The starting design is an antibody Fv modelled against an RRM domain-containing protein from Pseudomonadota, possibly just one domain of it. All structures and binding outcomes here come from computation, and none has been measured.

Target: MLNRLAKLNSEDEIKQLIHQTLSTFGGVESIHIFQPTSDNPQRIALATMSNMEQASQVSNSLGLRAFGHKSLIIPLLRPDI

Starting design: VH: QVQLVQSGAEVKKPGSSVKVSCKASGGSISDDVISWVRQAPGQGLEWMGWILTYLGLTNYAQKFQGRVIITADESSNTAYMELNSLKSEDTAVYYCAKQFKEKDSSGLWYFDRAFDIWGQGTMVTVSS VL: DIVLTQTPLSLPVSLGDQASISCRSSQSLLDSNGNNYLHWYLQKPGQSPKLLIYKASNRFSGVPDRFSGSGSGTDFTLKISRVEAEDLGVYFCSQGLSGIPFTFGAGTKLELK

Co-folded model of the target and the binder:
């Protein structure tokens, strides 16, 4: 997933790929993209699943870091590099 | 419209392996989930596993874990199912099937976890 | 695993009859968004299954409006308002609840009396 995301140039395309992929595990409540800051240069997407079991399955299957009860941190590579 | 065309019937001996192909035409499977489902003669349907084609991510039914290998080749637009250590009870018609996807209210695609397109089936007979 | 129980297993009919097929799930198929992940397929002799109804009540593209699905949670029904010859075959319910292995009912054979 991360390699495919790195080829995408728009936030809409990034959200589409994340949403479609995670929908194989369950309902996707939200996807928020956070811009890098000087202290945190990594752009991320925060994806929230409908329940904790679905988020756990995503974390285990895709190797994504959990955030809170139902959310996953998805690192986004810079598209221009 | 996407169509799924499977490889031809096979006769196998116990202990051997079979690899069934599922080639898509009229569209790409590069953004899809492909499932494999079998049907023993006169029996119901049994789900074996799926592959998320663009990630190569697989999920296998526990019964087949360790015996089944599902792969996809985007360049040939083909999915494969390999079943190892064949037994007589593996005699069945094997289907590939695509998960139905549609847009939600936000305009984003999601998978409905229903099978909208099926291959024609591949008869695998396991006998000595 | 989720068990789907279909009744009846055999349904003899005359052409033009109404037919009704039941599917009961061992667990609720209703997700948090209000969707019921119960689907219906028809398999005609010598053919692959074809999707009829998805998410309990939605007719798939090209399916005639004489087919209707209803129910929620654990109890679901497929109805055919006027059986035609092309409707004969085996009907399967299936569940696609997320994170659960897919399962199918044993099937209901719709056949002429």
């Amino acid at each position: 997933m991360l390699n495919r995301l790195a080829k995408l140039n728009s936030e809409d395309e990034i959200k589409q790929l994340i949403h479609q992929t995670l929908s194989t595990f369950g309902g996707v409540e939200s996807i928020h993209i956070f811009q890098p800051t000087s202290d945190n240069p990594q752009r991320i997407a925060l994806a929230t699943m409908s329940n904790m079991e679905q988020a756990s399955q995503v974390s285990n299957s895709l190797g994504l870091r959990a955030f809170g009860h139902k959310s996953l941190i998805i690192p986004l590579l810079r598209p221009d590099i | 419209q996407v169509q799924l065309v499977q490889s031809g019937a096979e006769v196998k001996k116990p202990g051997s392996s079979v690899k069934v192909s599922c080639k898509a035409s009229g569209g790409s499977i590069s953004d899809d989930v492909i499932s494999w489902v079998r049907q023993a003669p006169g029996q119901g349907l049994e789900w074996m596993g799926w592959i998320l084609t663009y990630l190569g991510l697989t999920n296998y039914a526990q019964k087949f874990q360790g015996r089944v290998i599902i792969t996809a080749d985007e360049s040939s637009n083909t999915a494969y199912m390999e079943l190892n250590s064949l037994k007589s009870e593996d005699t069945a018609v094997y289907y590939c099937a695509k998960q139905f996807k549609e847009k939600d209210s936000s305009g984003l695609w999601y998978f409905d976890r229903a099978f909208d397109i099926w291959g024609q089936g591949t008869m695998v007979t396991v006998s000595s | 695993d989720i068990v789907l129980t279909q009744t009846p297993l055999s349904l003899p009919v005359s052409l033009g009859d109404q037919a009704s097929i039941s599917c009961r799930s061992s667990q609720s198929l209703l997700d948090s968004n209000g969707n019921n992940y119960l689907h219906w397929y028809l398999q005609k002799p010598g053919q692959s299954p074809k999707l009829l109804i998805y998410k309990a009540s939605n007719r798939f593209s090209g399916v005639p409006d004489r087919f209707s699905g209803s129910g929620s949670g654990t109890d679901f029904t497929l109805k055919i308002s006027r059986v035609e010859a092309e409707d004969l075959g085996v009907y399967f319910c299936s569940q696609g609840l997320s994170g659960i292995p897919f399962t199918f009912g044993a099937g209901t054979k719709l056949e002429l009396k």

Binder residues carry the label VH or VL and are numbered sequentially along each chain. Unlabelled residues belong to the target.

VH makes the main starting contacts. Its CDR-H3 lies along the target helix carrying Q16, H19, Q20, S23 and T24. In CDR-H2, VH Y54 rests against R4, L17 and T21, VH L55 against M1, and VH L57 against F25 and S61. VH D31 and VH E74 form salt bridges with R4. Each design below is compared with the template, the best design so far.

## Design 1

Does VH L55Y with VH L108R weaken or strengthen the grip on the target?

Prediction: It weakens it, and the template stays.

VH L55 packs on M1, and VH L108 in CDR-H3 on Q16 and H19. With a bulkier ring at one and a positive charge at the other, the model cannot place the binder reliably. Either swap could be responsible.

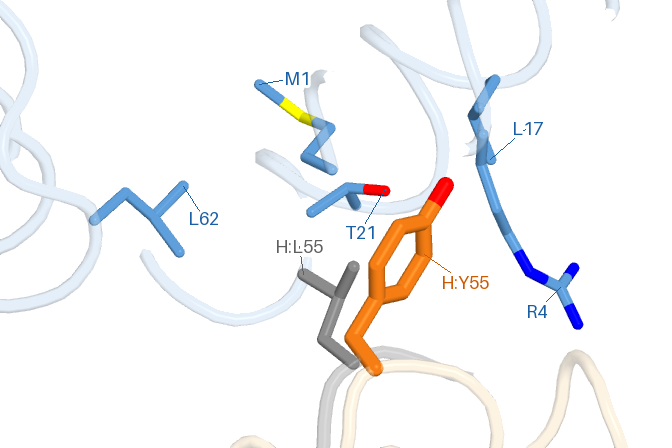
VH L55Y overlaid on the template's pose near M1, T21 and L62, with the old side chain gray, the new one orange and target residues blue. Each close-up shows one of several predicted models, with close polar atoms joined by dashes; only those that persist from model to model count as bonds in the text.

## Design 2

How do VH L55H and VH K101S affect affinity?

Prediction: Affinity decreases, so neither is kept.

Histidine puts a polar ring where leucine meets M1, while serine shortens a CDR-H3 lysine that only grazes Q20. No dependable pose emerges to show which matters.

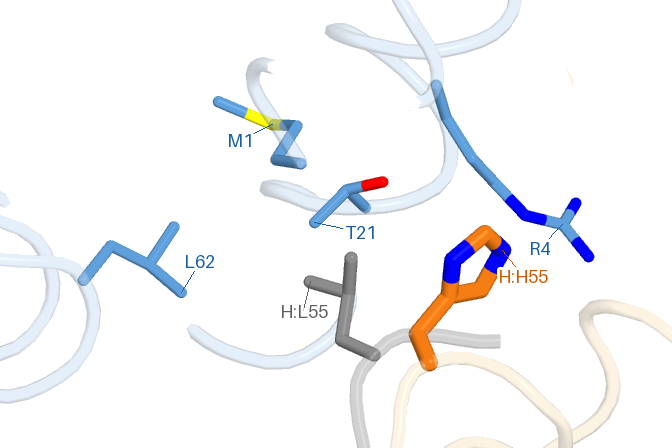
VH L55H overlaid on the template's pose, with M1, R4, T21 and L62.

## Design 3

Do VH S30T and VH L57Y compromise binding?

Prediction: Yes, binding is compromised, and both are dropped.

VH S30 in CDR-H1 merely brushes R4, whereas VH L57 sits against F25 and S61. Tyrosine may be too large there, but the variant's placement is too uncertain to tell.

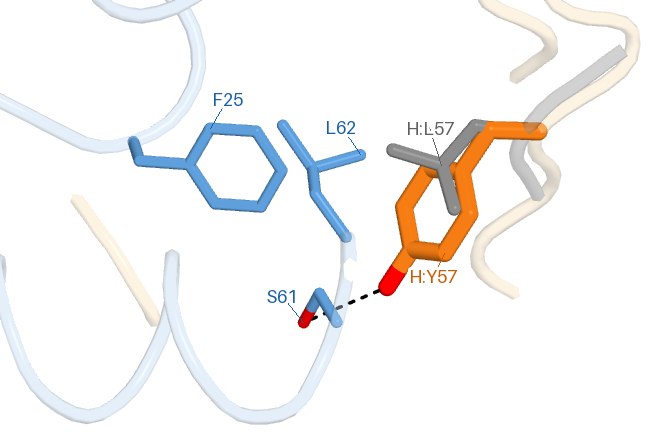
VH L57Y beside F25, S61 and L62.

## Design 4

Does VH D31H with VH L57F reduce binding?

Prediction: Yes, it reduces it. The template is unchanged.

Histidine removes the negative charge that VH D31 pairs with R4, and phenylalanine again puts a ring at VH 57. Either could plausibly cost binding, though the model settles on no clear arrangement.

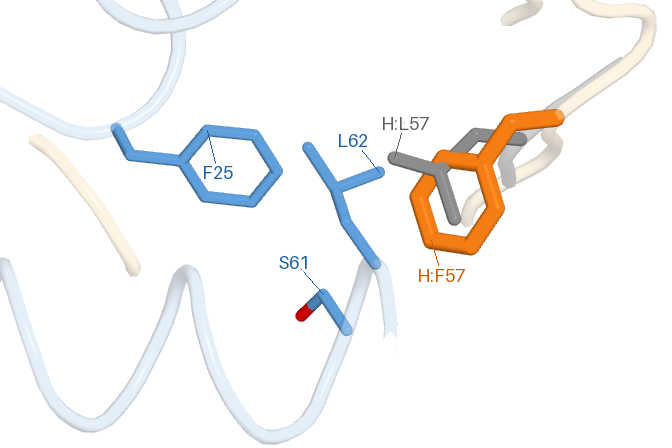
VH L57F beside F25, S61 and L62.

## Design 5

Would a variant with VH Y54Q and VL G99D lose grip?

Prediction: Yes, its grip would loosen, so it is set aside.

VH Y54 offers a broad ring to R4, L17 and T21 and hydrogen-bonds to T21. Glutamine can hydrogen-bond but lacks that surface. VL G99, at the edge of Q57 in CDR-L3, also acquires a charged side chain. The new contacts cannot be established.

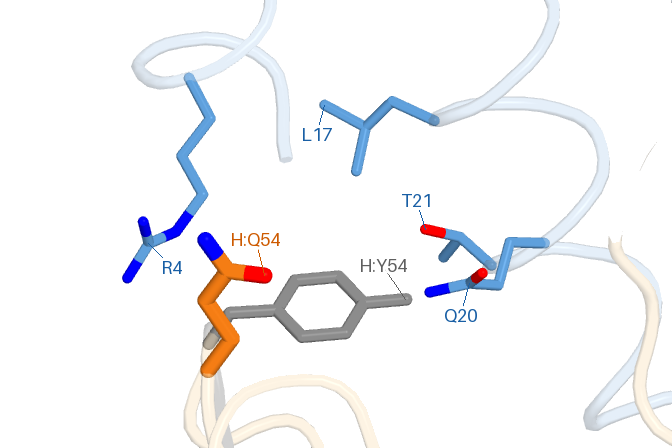
VH Y54Q among R4, L17, Q20 and T21.

## Design 6

Is binding impaired by VH L52F with VL N33Y?

Prediction: Yes, it is impaired, and the template stands.

Both original residues make only glancing contact, VH L52 with T21 and T24, and VL N33 in CDR-L1 with G27 and S50. The larger rings yield no trustworthy pose, so light contact may not mean spare room.

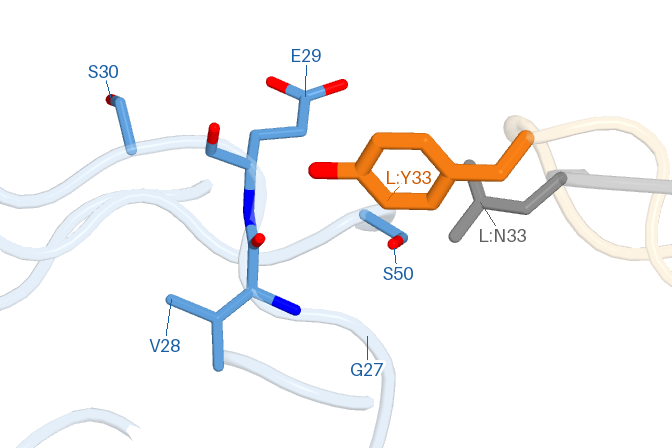
VL N33Y near G27, V28, E29 and S50.

## Design 7

Does VH R113F with VL N33S weaken or strengthen the grip?

Prediction: It weakens it. Neither swap carries forward.

VH R113 in CDR-H3 hydrogen-bonds to the backbone of T24, which a phenylalanine side chain cannot do. That is a plausible cost, but VL N33 is shortened too, and the binding geometry is unresolved.

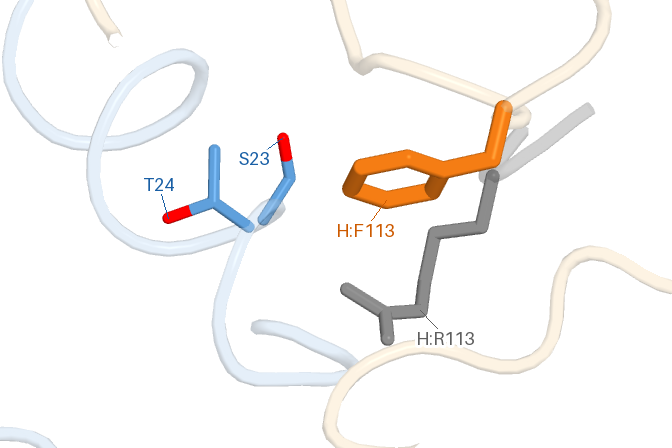
VH R113F near S23 and T24.

## Design 8

What do VH Y54E and VH L55I do to affinity?

Prediction: Affinity decreases, and the template remains.

Glutamate might suit the positive R4, but it gives up the ring lying against L17 and T21. Isoleucine changes the shape facing M1. The model finds no convincing fit. Both replacements of VH Y54 fare worse, hinting that the ring matters, though neither is tested alone.

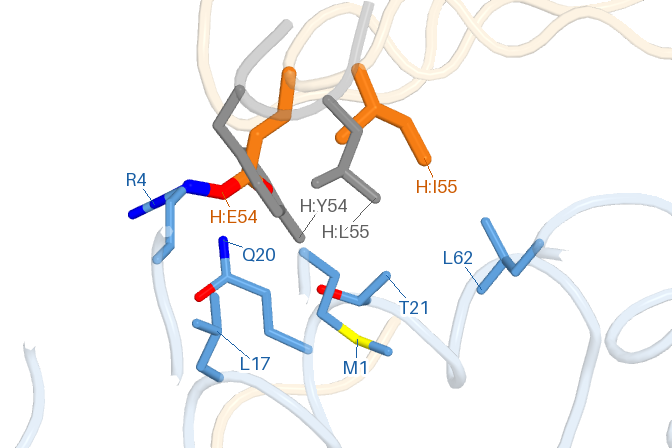
VH Y54E and VH L55I near M1, R4, L17 and T21.

## Design 9

Do VH L55D and VL I100F compromise binding?

Prediction: They don't; they strengthen it greatly. This becomes the template.

VH D55 trades leucine's packing on M1 for a hydrogen bond to its backbone, suggesting that this chain end suits a small acceptor. VL I100 in CDR-L3 has no steady contact, but VL F100 packs on F25 and Q57 and hydrogen-bonds to Q57 through its backbone.

Elsewhere, VH W50 now lies against T24 and F25, and VH L57 reaches L62. The gain comes despite losing the VH E74 salt bridge to R4, the VH D31 backbone bond to Q20 and VH W109's packing on Q20.

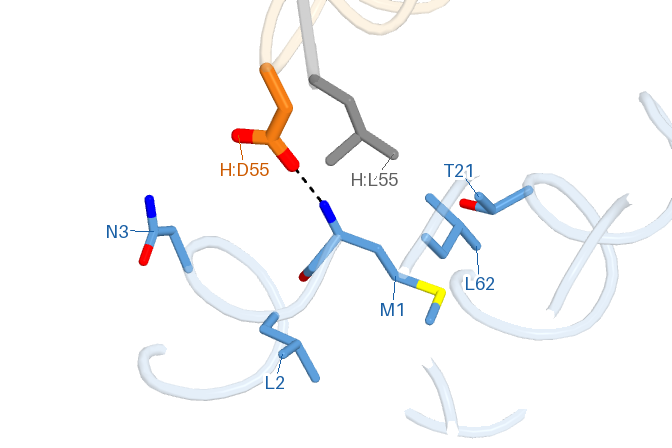
VH L55D near M1, L2 and N3.

## Design 10

Does VH R113W with VL S98F reduce binding?

Prediction: Yes, it reduces it sharply. Both are discarded.

In the current template, VH R113 lies against G26 and bonds to the backbones of S23 and G26. Tryptophan probably cannot reproduce this. VL S98 skims F25, E53, Q54 and Q57, where a ring might be crowded. Without a reliable pose, both explanations remain tentative.

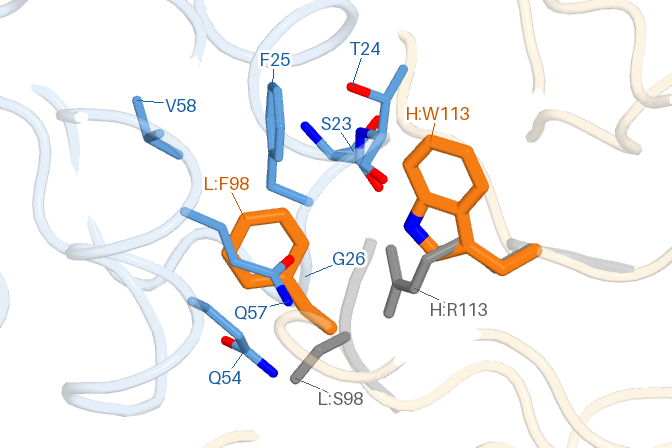
VH R113W and VL S98F overlaid on the template's pose, near S23, F25, G26, Q54 and Q57.

## Design 11

Would a variant with VH K101R and VL F100I lose grip?

Prediction: No, its grip stays about the same. The template is retained.

VH R101 turns a faint contact with Q20 into a hydrogen bond, and VH L52 gains packing on T21. VL I100 keeps the F25 packing and the backbone bond to Q57 but does not pack on Q57. VH L57 loses S61, and VL G99 loses its bond to Q57.

Restoring isoleucine at so little cost suggests that VH L55D supplies much of design 9's gain, although the arginine could be masking a loss.

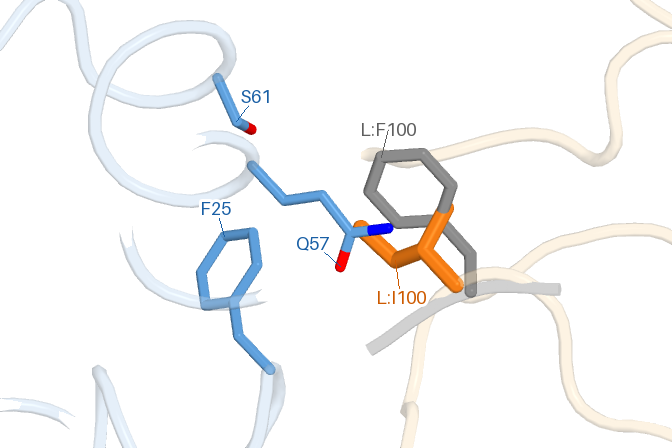
VL F100I beside F25, Q57 and S61.

## Design 12

Is binding impaired by VH F111Y with VL G99E?

Prediction: Yes, severely. The template keeps its place.

In CDR-H3, VH Y111 preserves the packing on Q20 and T24 and the backbone bond to S23, and adds a hydrogen bond to Q20. VL E99 packs on F25 but loses glycine's backbone bonds with F25 and Q57. Its neighbor VL F100 loses its F25 packing and Q57 bond, and VH R113 its bond to G26.

The contacts point to the glutamate as the likelier cause, since glycine can let a backbone approach closely and bend in ways other residues resist.

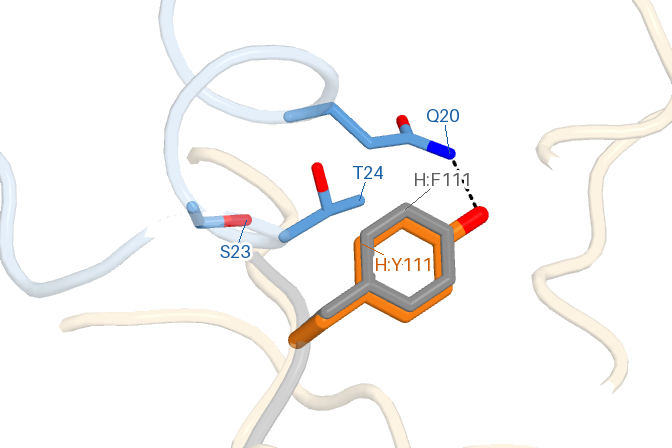
VH F111Y against Q20, S23 and T24.

## Design 13

Does VH L57V with VH N59D weaken or strengthen the grip?

Prediction: It weakens it greatly, so neither is adopted.

The shorter valine may not span F25, S61 and L62 as leucine does. Also in CDR-H2, VH N59 hydrogen-bonds to S61, and aspartate replaces its donor group with a charge. The model cannot position this variant with confidence.

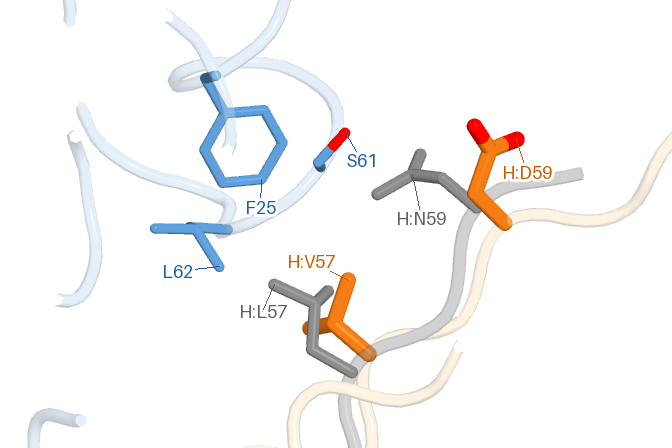
VH L57V and VH N59D near F25, S61 and L62.

## Design 14

How does affinity respond to VH N59D with VL S32N?

Prediction: Affinity decreases steeply, and the template holds.

VL S32 in CDR-L1 nestles against E29 and S50 and hydrogen-bonds to E29, a fit that the larger asparagine may disturb. The pose is again uncertain. VH N59D appears in both this design and the previous one, making it a suspect without isolating it.

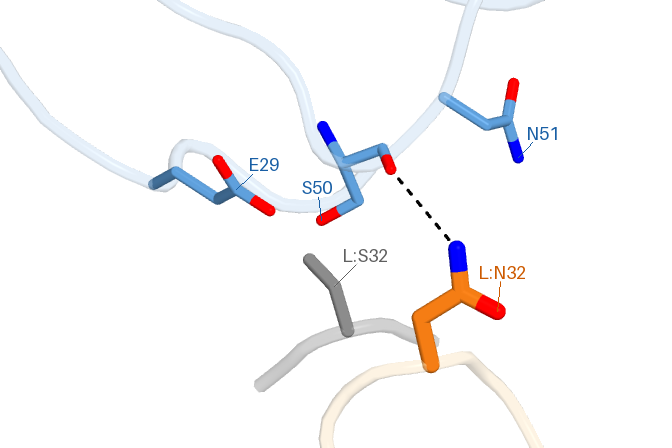
VL S32N beside E29, S50 and N51.

## Design 15

Do VH G56D and VL L97Y compromise binding?

Prediction: They don't; they strengthen it. Both enter the template.

VL Y97 in CDR-L3 keeps leucine's backbone bond to Q54 and adds a hydrogen bond to N51, plausibly because its hydroxyl reaches this polar patch. VL S98 gains a bond to E53. VH 56 has no steady contact before or after, but neighboring VH D55 now packs on M1, so either swap may contribute.

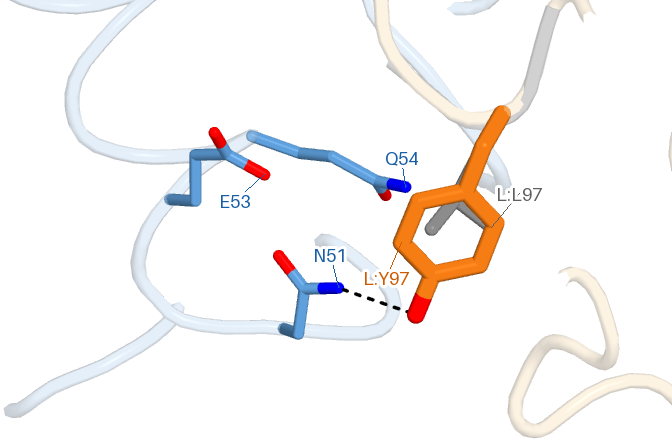
VL L97Y near N51, E53 and Q54.

## Design 16

Does VH D112A with VH A114V reduce binding?

Prediction: No, it increases it. Both swaps are carried forward.

Neither CDR-H3 position steadily touches the target, before or after. The contact gained is a hydrogen bond from VL S98 to Q54. The swaps might steady the loop around VH R113, but the contacts do not explain the result.

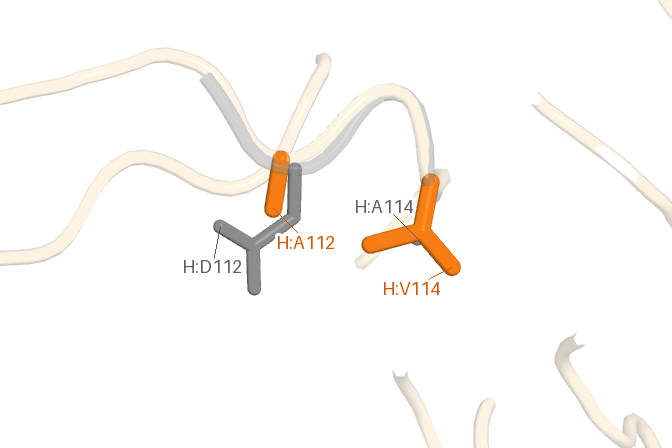
VH D112A and VH A114V, with no target residue close enough to be drawn.

## What the target wants

Design 16 is the best overall, with a confidently modelled interface and far stronger predicted binding than the start. It carries VH L55D, G56D, D112A and A114V, together with VL L97Y and I100F.

Final design: VH: QVQLVQSGAEVKKPGSSVKVSCKASGGSISDDVISWVRQAPGQGLEWMGWILTYDDLTNYAQKFQGRVIITADESSNTAYMELNSLKSEDTAVYYCAKQFKEKDSSGLWYFARVFDIWGQGTMVTVSS VL: DIVLTQTPLSLPVSLGDQASISCRSSQSLLDSNGNNYLHWYLQKPGQSPKLLIYKASNRFSGVPDRFSGSGSGTDFTLKISRVEAEDLGVYFCSQGYSGFPFTFGAGTKLELK

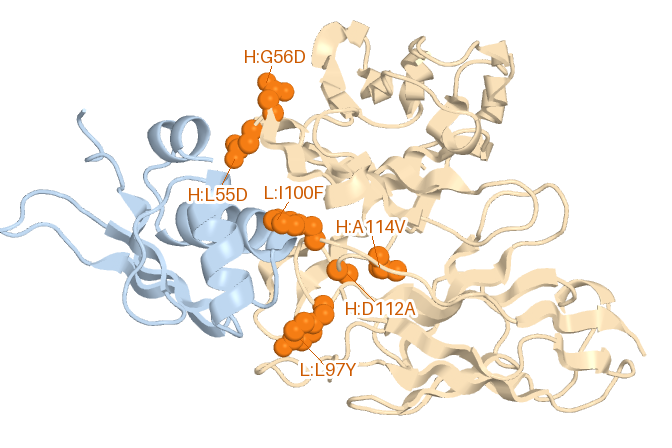
The final complex, with the target pale blue, the binder pale orange and side chains that differ from the start as orange spheres.

The predictions favor hydrophobic cover for the patch around T24, F25 and L62, supplied by VH W50, VH L57, VH F111 and either phenylalanine or isoleucine at VL 100. They favor an aromatic ring at VH 54 against R4 and L17, with an acid at VH 31 to pair with R4.

Around that core, they favor well-placed hydrogen bonds: VH D55 to the M1 backbone, VH R113 to the S23 and G26 backbones, VH N59 to S61, VL S32 to E29, VL Y97 to N51, and VL S98 to E53 and Q54. Glycine at VL 99 appears to let the backbone meet F25 and Q57.

They argue against acids at VL 99 or VH 59, rings at VH 55, 57 or 113, and losing the ring at VH 54. Because every swap is tested with a partner, these preferences for single positions remain inferences.